Student: What surface of the target does this nanobody cover?

Tutor: The target is the bacterial chaperone NapD, and the nanobody covers one face of a helix, the loop after it and the neighbouring strand. A computational model assesses predicted interfaces, so the structures and binding changes are all calculated, not measured.

Student: Here is the target sequence: MDISGLIIDTQEGAMDRVAAAVAALDGVEILRTVEPSRLLALVEADGIDPSMQLTEQIWAIPGVAAINLTCHYHDVEGDDDRRAGGAASLVDRIAPGRR

And here is the starting nanobody: QVQLQESGGGLVQPGGSLRLSCAASGSTSSILVMGWYRQAPGKQRELVAAITSSGLTNYADSVKGRFTISRDNAKNTVYLQMNSLKPEDTAVYYCTAFDFSTFEQYWGQGTQVTVSS

A model of the two together, with the target as the first chain:
């Protein structure tokens, strides 16, 4: 599992259109909008390759101007080192009270 | 540890064309997106066009239909064909590259494009 917290900057006047397109992507969830032109989104994918594909799709949305990482969590092979609740803890740090 | 080298800027008359090039060198294996931003005097830097390694593109509304971005992945080079240039396109154009493994964005030093009679 690969989970990224992204800050997505939009061109002027494009935030609603970009938000709609981002929310339509399978595995991407908008956590909040920040006026005038910034989205905080969570990308959840089953591995690095799907995560790259989702990131490429976000970059291709008309009106996206920049993408920055705010946090990243990636499960590594080997079950004995996997921490329970790592992905949920990440979401709480990015968007406390989202739910 | 990615270096970006732009070329192709210059002075051109309204209605003219220029082709910008940008080559990436260094640790380029994780570059997912390359593109162009521009900054005119007194204005904020704005996205002009971006292209992903899979060939997906994004254009600013102000350049759609006039500018074309393309990419040669084997050379790690991005091109911007600029047609029907207007005085409003006058700016310093910056090449950029986005590395997916680090989420770092790299910038070139910029190349001046001036559209003037």
């Amino acid at each position: 599992m690969d989970i990224s917290g992204l800050i997505i900057d939009t061109q002027e006047g494009a935030m609603d259109r970009v938000a709609a397109a981002v929310a339509a992507l399978d595995g991407v969830e908008i956590l909040r909008t920040v006026e005038p032109s910034r989205l905080l989104a969570l990308v959840e994918a089953d591995g690095i390759d799907p995560s790259m594909q989702l990131t490429e799709q976000i970059w291709a949305i008309p009106g996206v101007a920049a993408i920055n990482l705010t946090c990243h969590y990636h499960d590594v092979e080997g079950d004995d080192d996997r921490r329970a609740g790592g992905a949920a803890s990440l979401v709480d740090r990015i968007a406390p009270g989202r739910r | 540890q990615v270096q970006l080298q732009e070329s192709g800027g210059g002075l051109v008359q309204p209605g003219g064309s220029l082709r910008l090039s940008c080559a990436a060198s260094g640790s380029t294996s994780s570059i997912l997106v390359m593109g162009w931003y521009r900054q005119a005097p007194g204005k904020q830097r704005e996205l002009v066009a971006a292209i992903t390694s899979s060939g997906l593109t994004n254009y600013a509304d102000s350049v759609k239909g006039r500018f074309t971005i393309s990419r040669d992945n084997a050379k790690n080079t991005v091109y911007l064909q600029m047609n029907s240039l207007k005085p409003e396109d006058t700016a310093v154009y910056y090449c950029t590259a986005f590395d997916f493994s680090t989420f770092e964005q790299y910038w070139g030093q910029g190349t001046q494009v001036t559209v003037s009679s």

Tutor: Numbering runs sequentially along each chain, with no antibody scheme. Each mutant is built on, and compared with, the best design so far, which is the baseline.

Student: The first mutant has T to S at position 57 and N to L at position 58. What do the original residues touch?

Tutor: Both are in CDR2. The binder's T57 grazes target A60, while N58 rests against A60 and hydrogen-bonds to the backbone of W59, I61 and V64. Predicted binding is much weaker, with no reliable pose. Leucine cannot make those side-chain bonds, a plausible cause, though the two mutations are not separated.

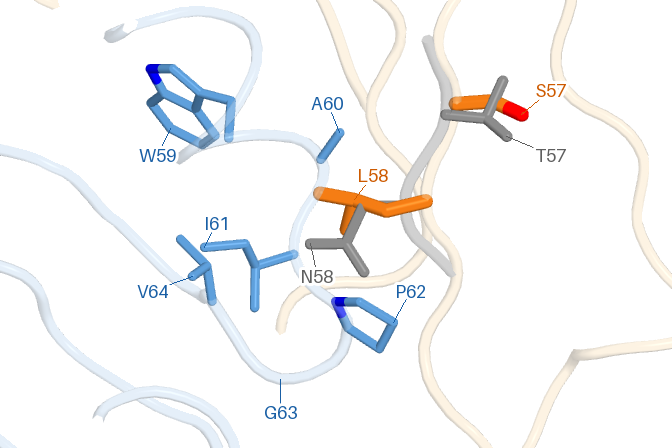
The mutations at 57 and 58, laid onto the baseline pose near target W59 to V64, with old side chains gray, new ones orange and target residues blue. Here and below, any dashes link polar atoms that lie close in one sampled model; some don't hold up in repeat predictions, and the text doesn't count them.

Student: What about V to I at position 33 with L to P at position 56?

Tutor: V33, in CDR1, touches target W59, and L56, in CDR2, lies across target E56, Q57 and A60. The pair gives far weaker predicted binding and no trustworthy placement. Proline may distort CDR2, but either mutation could be responsible.

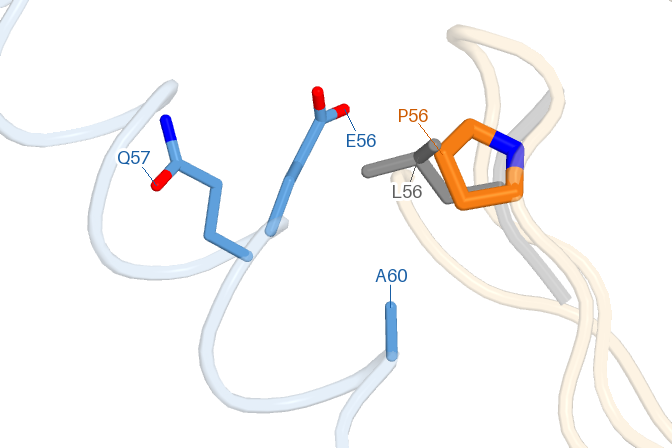
L to P at position 56, with target E56, Q57 and A60.

Student: And L to G at position 56 alone, at that same helix contact?

Tutor: Predicted binding is again much weaker, and the pose is uncertain. Glycine removes the side chain and loosens the backbone, so I infer that the leucine helps seat CDR2 on the helix.

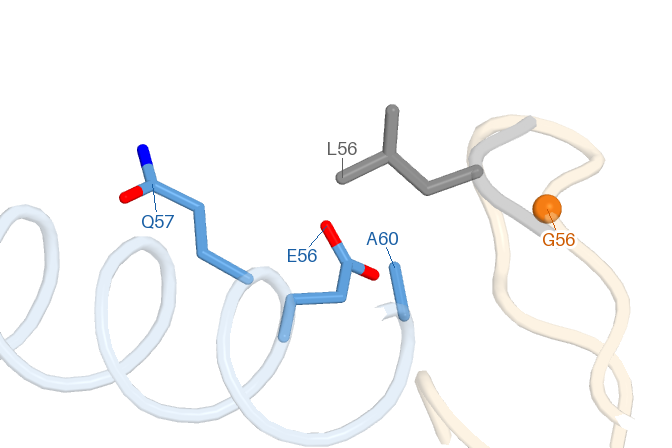
L to G at position 56, beside target E56, Q57 and A60.

Student: In CDR3, F100 sits against target S51, M52 and T55. What does F to Y at position 100 do?

Tutor: It makes predicted binding stronger, and this mutant becomes the baseline. Y100 still contacts M52 and T55, and now hydrogen-bonds to S51 and the backbone of M52. Tyrosine probably suits this partly polar patch because it keeps the ring and adds a hydroxyl.

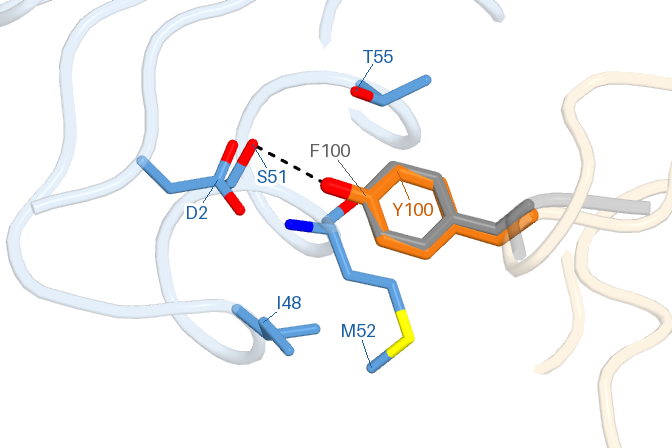
F to Y at position 100, among target I48, S51, M52 and T55.

Student: How about N to H at position 58?

Tutor: In this baseline, N58 bonds to the target backbone at W59 and V64 and touches A60. With histidine, predicted binding is far weaker and no dependable pose emerges. Histidine can hydrogen-bond too, so the site seems to need the size and geometry of asparagine's amide.

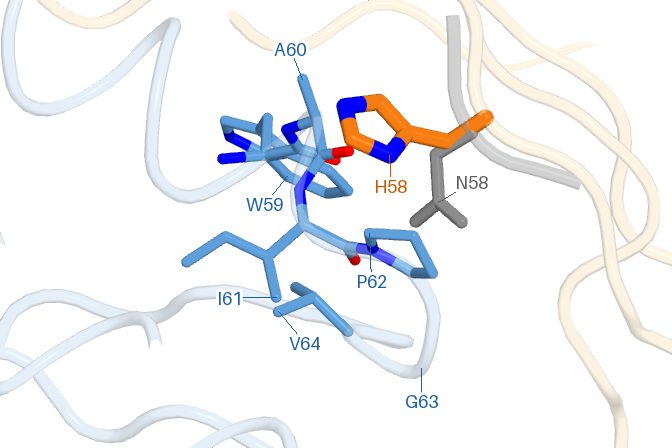
N to H at position 58, laid onto the baseline pose by target W59 to V64.

Student: What happens with S to I at position 101?

Tutor: This CDR3 serine has no lasting contact with the target. Predicted binding is essentially unchanged, so the baseline stays. Isoleucine finds no steady partner either, and a hydrophobic group presumably adds little with nothing to cover.

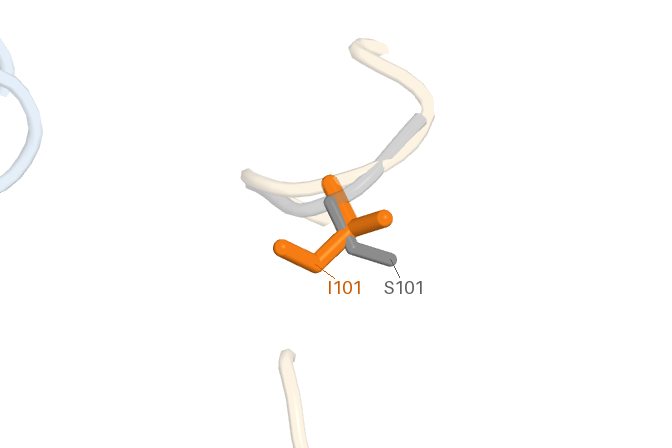
S to I at position 101, with no target residue close enough to draw.

Student: The binder's T52, in CDR2, touches and hydrogen-bonds to target E56. What about T to N at position 52?

Tutor: Much weaker predicted binding follows, without a credible pose. Asparagine is also polar, but its donor sits farther out than threonine's hydroxyl and may not fit against the glutamate.

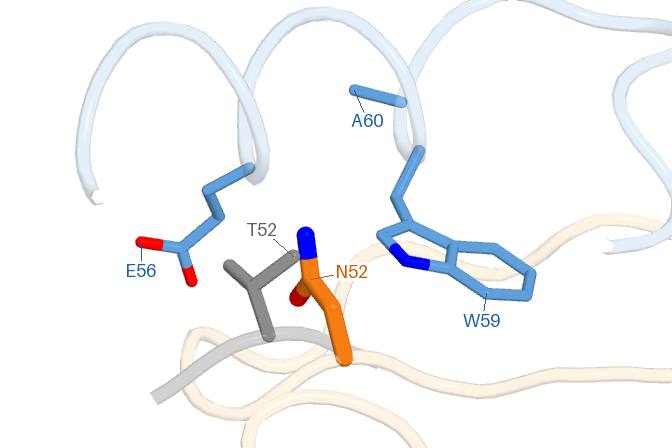
T to N at position 52, near target E56, W59 and A60.

Student: And S to R at position 54?

Tutor: The binder's S54 bonds to target E56 through both backbone and side chain. Predicted binding is weaker with arginine. R54 keeps the backbone bond and leans against E56, but the side-chain bond goes and no salt bridge appears. A short hydroxyl apparently serves better here than a long, positive side chain.

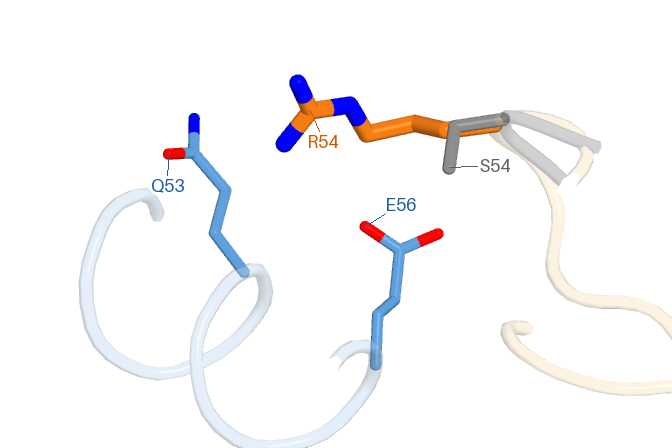
S to R at position 54, with target Q53 and E56.

Student: Take L to I at position 32 together with S to A at position 53.

Tutor: L32, in CDR1, contacts target M52, T55 and E56, while S53 bonds to E56 through backbone and side chain. Predicted binding stays about level, and neither mutation is kept. I32 touches the same residues, A53 only brushes E56, and the binder's S54 loses its backbone bond. The bonds from S53 look dispensable, unless isoleucine offsets their loss.

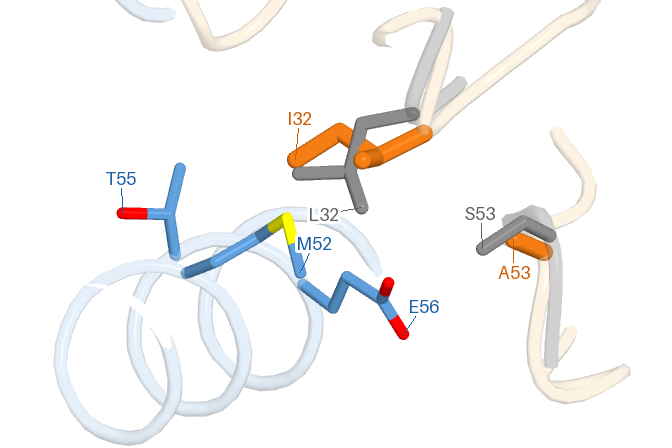
L to I at position 32 and S to A at position 53, beside target M52, T55 and E56.

Student: What about S to R at position 53 plus F to Q at position 98?

Tutor: S53 has those bonds to target E56, and F98, in CDR3, rests against target W59. Here predicted binding is stronger, and both mutations enter the baseline. Q98 hydrogen-bonds to W59 and the backbone of target I67, linking helix and strand. R53 only skims target M52 and E56, and the binder's L56 gains contact with E56. The glutamine's bonds are an appealing explanation, but the gain belongs to the pair.

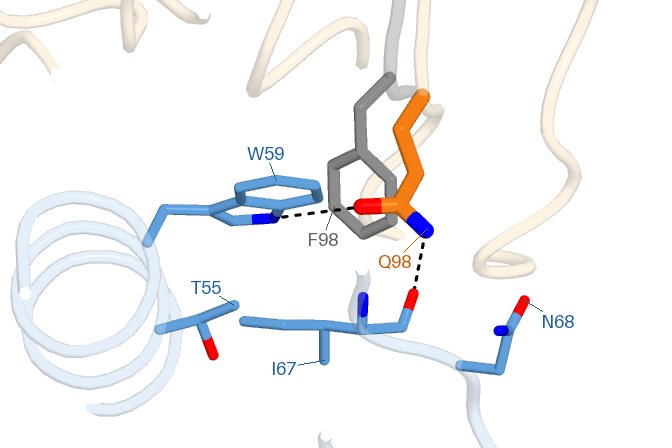
F to Q at position 98, with target T55, W59, I67 and N68.

Student: Then there is L to F at position 32, where leucine meets target M52, T55 and E56.

Tutor: Phenylalanine gives stronger predicted binding and is carried forward. It keeps those contacts and also reaches target W59. The binder's L56 picks up Q57, while Y100 gains contact with T55 and a bond to the backbone of M52. The larger ring probably fills the space along the helix more completely.

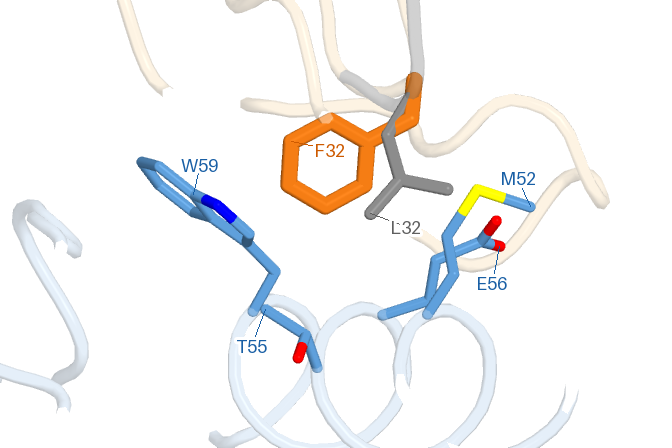
L to F at position 32, against target M52, T55, E56 and W59.

Student: How does N to L at position 58 fare with F to R at position 103?

Tutor: N58 bonds to the target backbone at W59, I61 and V64, and F103, in CDR3, contacts target L6, T55, N68 and L69. Predicted binding is far weaker, and the placement is unreliable. Losing the amide would fit the earlier results at 58, although arginine may contribute.

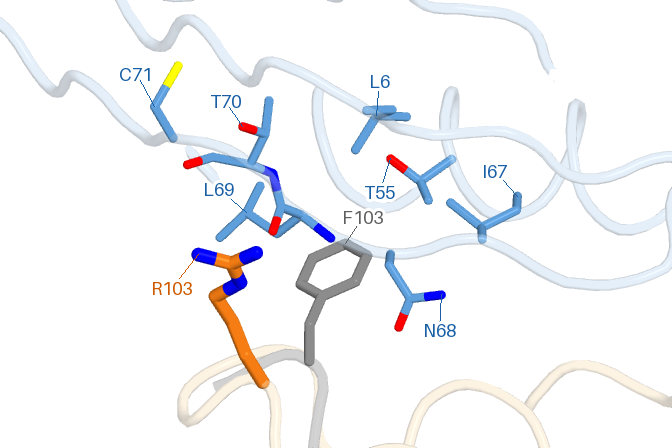
F to R at position 103, laid onto the baseline pose near target L6, T55, N68 and L69.

Student: And T to K at position 52 with S to N at position 54?

Tutor: Both original residues hydrogen-bond to target E56. This mutant has much weaker predicted binding and no convincing pose. I cannot divide the blame, but as with the single mutations at these positions, longer side chains seem to be poor substitutes for small hydroxyls.

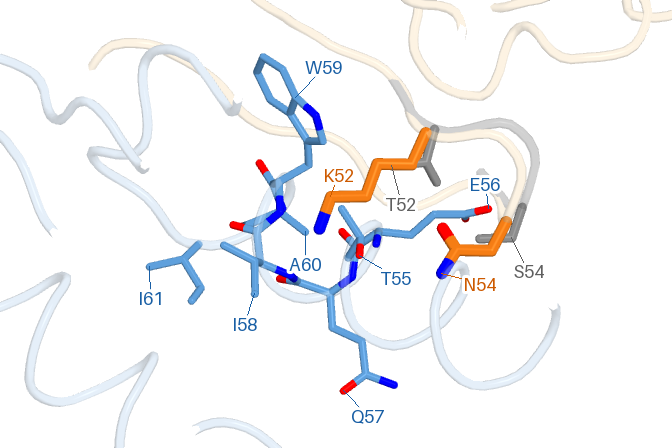
T to K at position 52 and S to N at position 54, laid onto the baseline pose along target T55 to I61.

Student: V33 touches target W59. What does V to M at position 33 do?

Tutor: Predicted binding hardly changes, so valine stays. Methionine touches the same tryptophan and nothing new, suggesting that a flexible hydrophobic chain can do the same job.

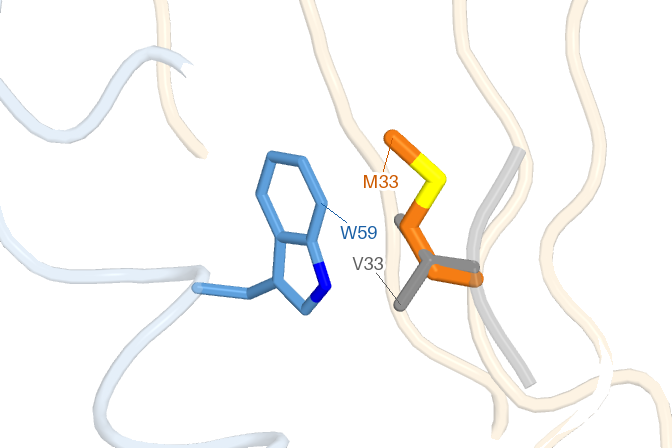
V to M at position 33, next to target W59.

Student: What about F to K at position 103, where the ring meets target L6, T55, N68 and L69?

Tutor: Predicted binding is about the same, and the baseline holds. K103 retains only L69. The binder's F32 and Y100 now reach L69 too, and Q98 settles against W59, while N58 loses contact with A60 and Y100 its bond to the M52 backbone. These shifts may cancel out, so the ring appears replaceable.

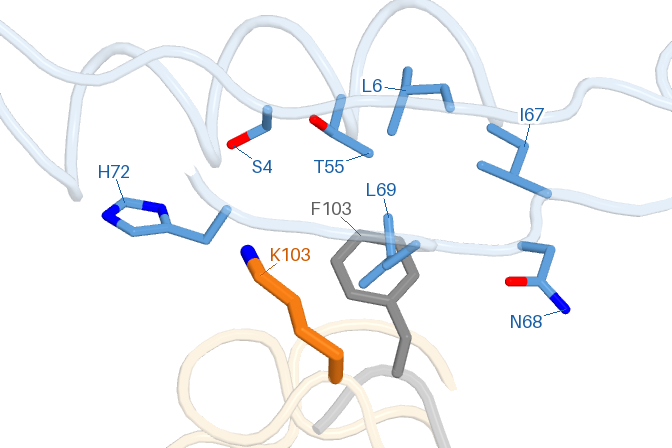
F to K at position 103, with target L6, T55, N68 and L69.

Student: And Q to V at position 98?

Tutor: Q98 bonds to target W59 and the backbone of I67. With valine, predicted binding is weaker. V98 touches W59 but cannot form those bonds. The binder's T52 and the S54 backbone also lose bonds to E56, and Y100 slips off T55. Glutamine thus seems to help hold the wider interface in register.

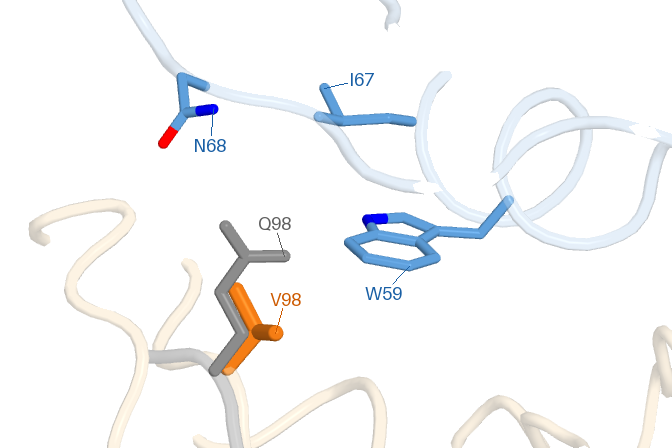
Q to V at position 98, near target W59, I67 and N68.

Student: The binder's L56 now contacts target Q57 and A60. What about L to V at position 56?

Tutor: Predicted binding is much weaker. Valine reaches only A60, the binder's T52 and the S54 backbone lose bonds to E56, and F103 leaves N68. Being hydrophobic is apparently not enough without leucine's reach.

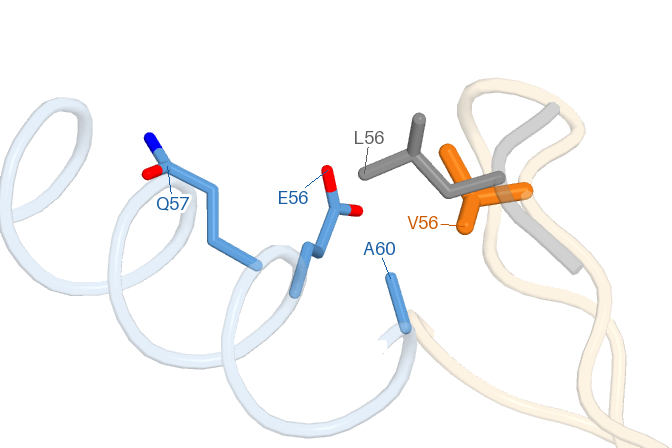
L to V at position 56, beside target E56, Q57 and A60.

Student: And L to H at position 56, facing the same Q57 and A60?

Tutor: That also gives far weaker predicted binding. Histidine keeps only A60, while N58 loses its bond to the target's I61 backbone and F103 its contact with T55. Taken together, the substitutions suggest that leucine's length, shape and nonpolar surface all matter.

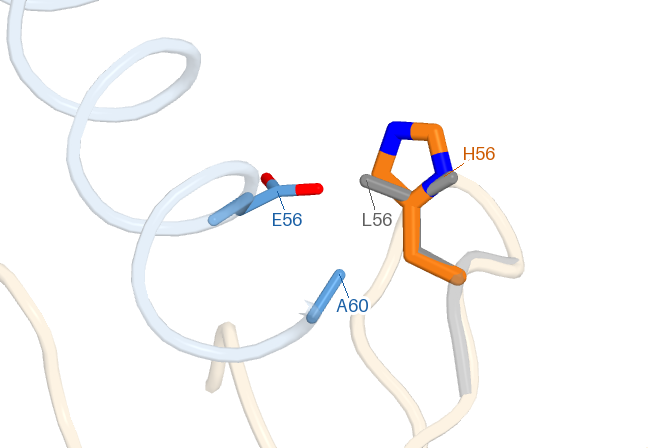
L to H at position 56, with the baseline binder laid onto the new pose by target E56 and A60.

Student: What happens with V to P at position 33, beside target W59?

Tutor: The result is much weaker predicted binding. Proline still touches W59, and the R53 backbone gains a bond to target E56. However, F32 loses W59, L56 loses Q57, and N58 loses its bond to the I61 backbone. Since methionine is tolerated, proline's constrained backbone may be displacing its neighbours.

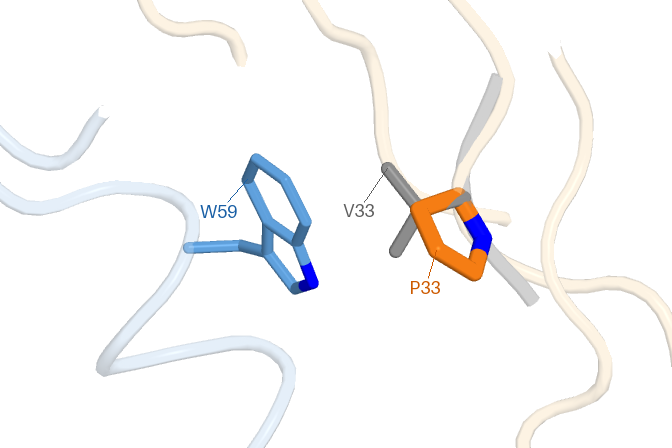
V to P at position 33, next to target W59.

Student: Which design comes out best overall?

Tutor: The one with L to F at position 32, S to R at position 53, F to Q at position 98 and F to Y at position 100. Its predicted binding is much stronger than the starting nanobody's, and its interface is modelled with confidence. Its sequence is: QVQLQESGGGLVQPGGSLRLSCAASGSTSSIFVMGWYRQAPGKQRELVAAITRSGLTNYADSVKGRFTISRDNAKNTVYLQMNSLKPEDTAVYYCTAQDYSTFEQYWGQGTQVTVSS

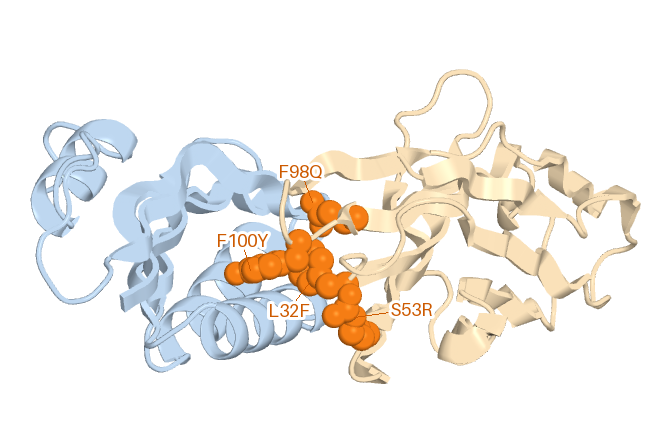
The whole final complex, with the target pale blue, the binder pale orange and side chains that differ from the start as orange spheres.

Student: So what does this target want from a binder?

Tutor: The predictions favor aromatic cover for the helix, with F32 spanning target M52 to W59 and Y100 adding hydrogen bonds at S51 and M52. They favor small hydroxyls at binder positions 52 and 54 for target E56, leucine at 56 over Q57 and A60, and valine or methionine at 33 against W59. Amides suit the exposed backbone, with N58 at the end of the helix and the following loop, and Q98 bridging W59 and I67.

In the framework, Y37 and L47 meet target A65 and the binder's D61 forms a salt bridge with R17, though these positions are untested. Positions 53, 101 and 103 look more forgiving. The predictions argue against proline at 33, longer side chains at 52 and 54, and replacing L56, N58 or Q98.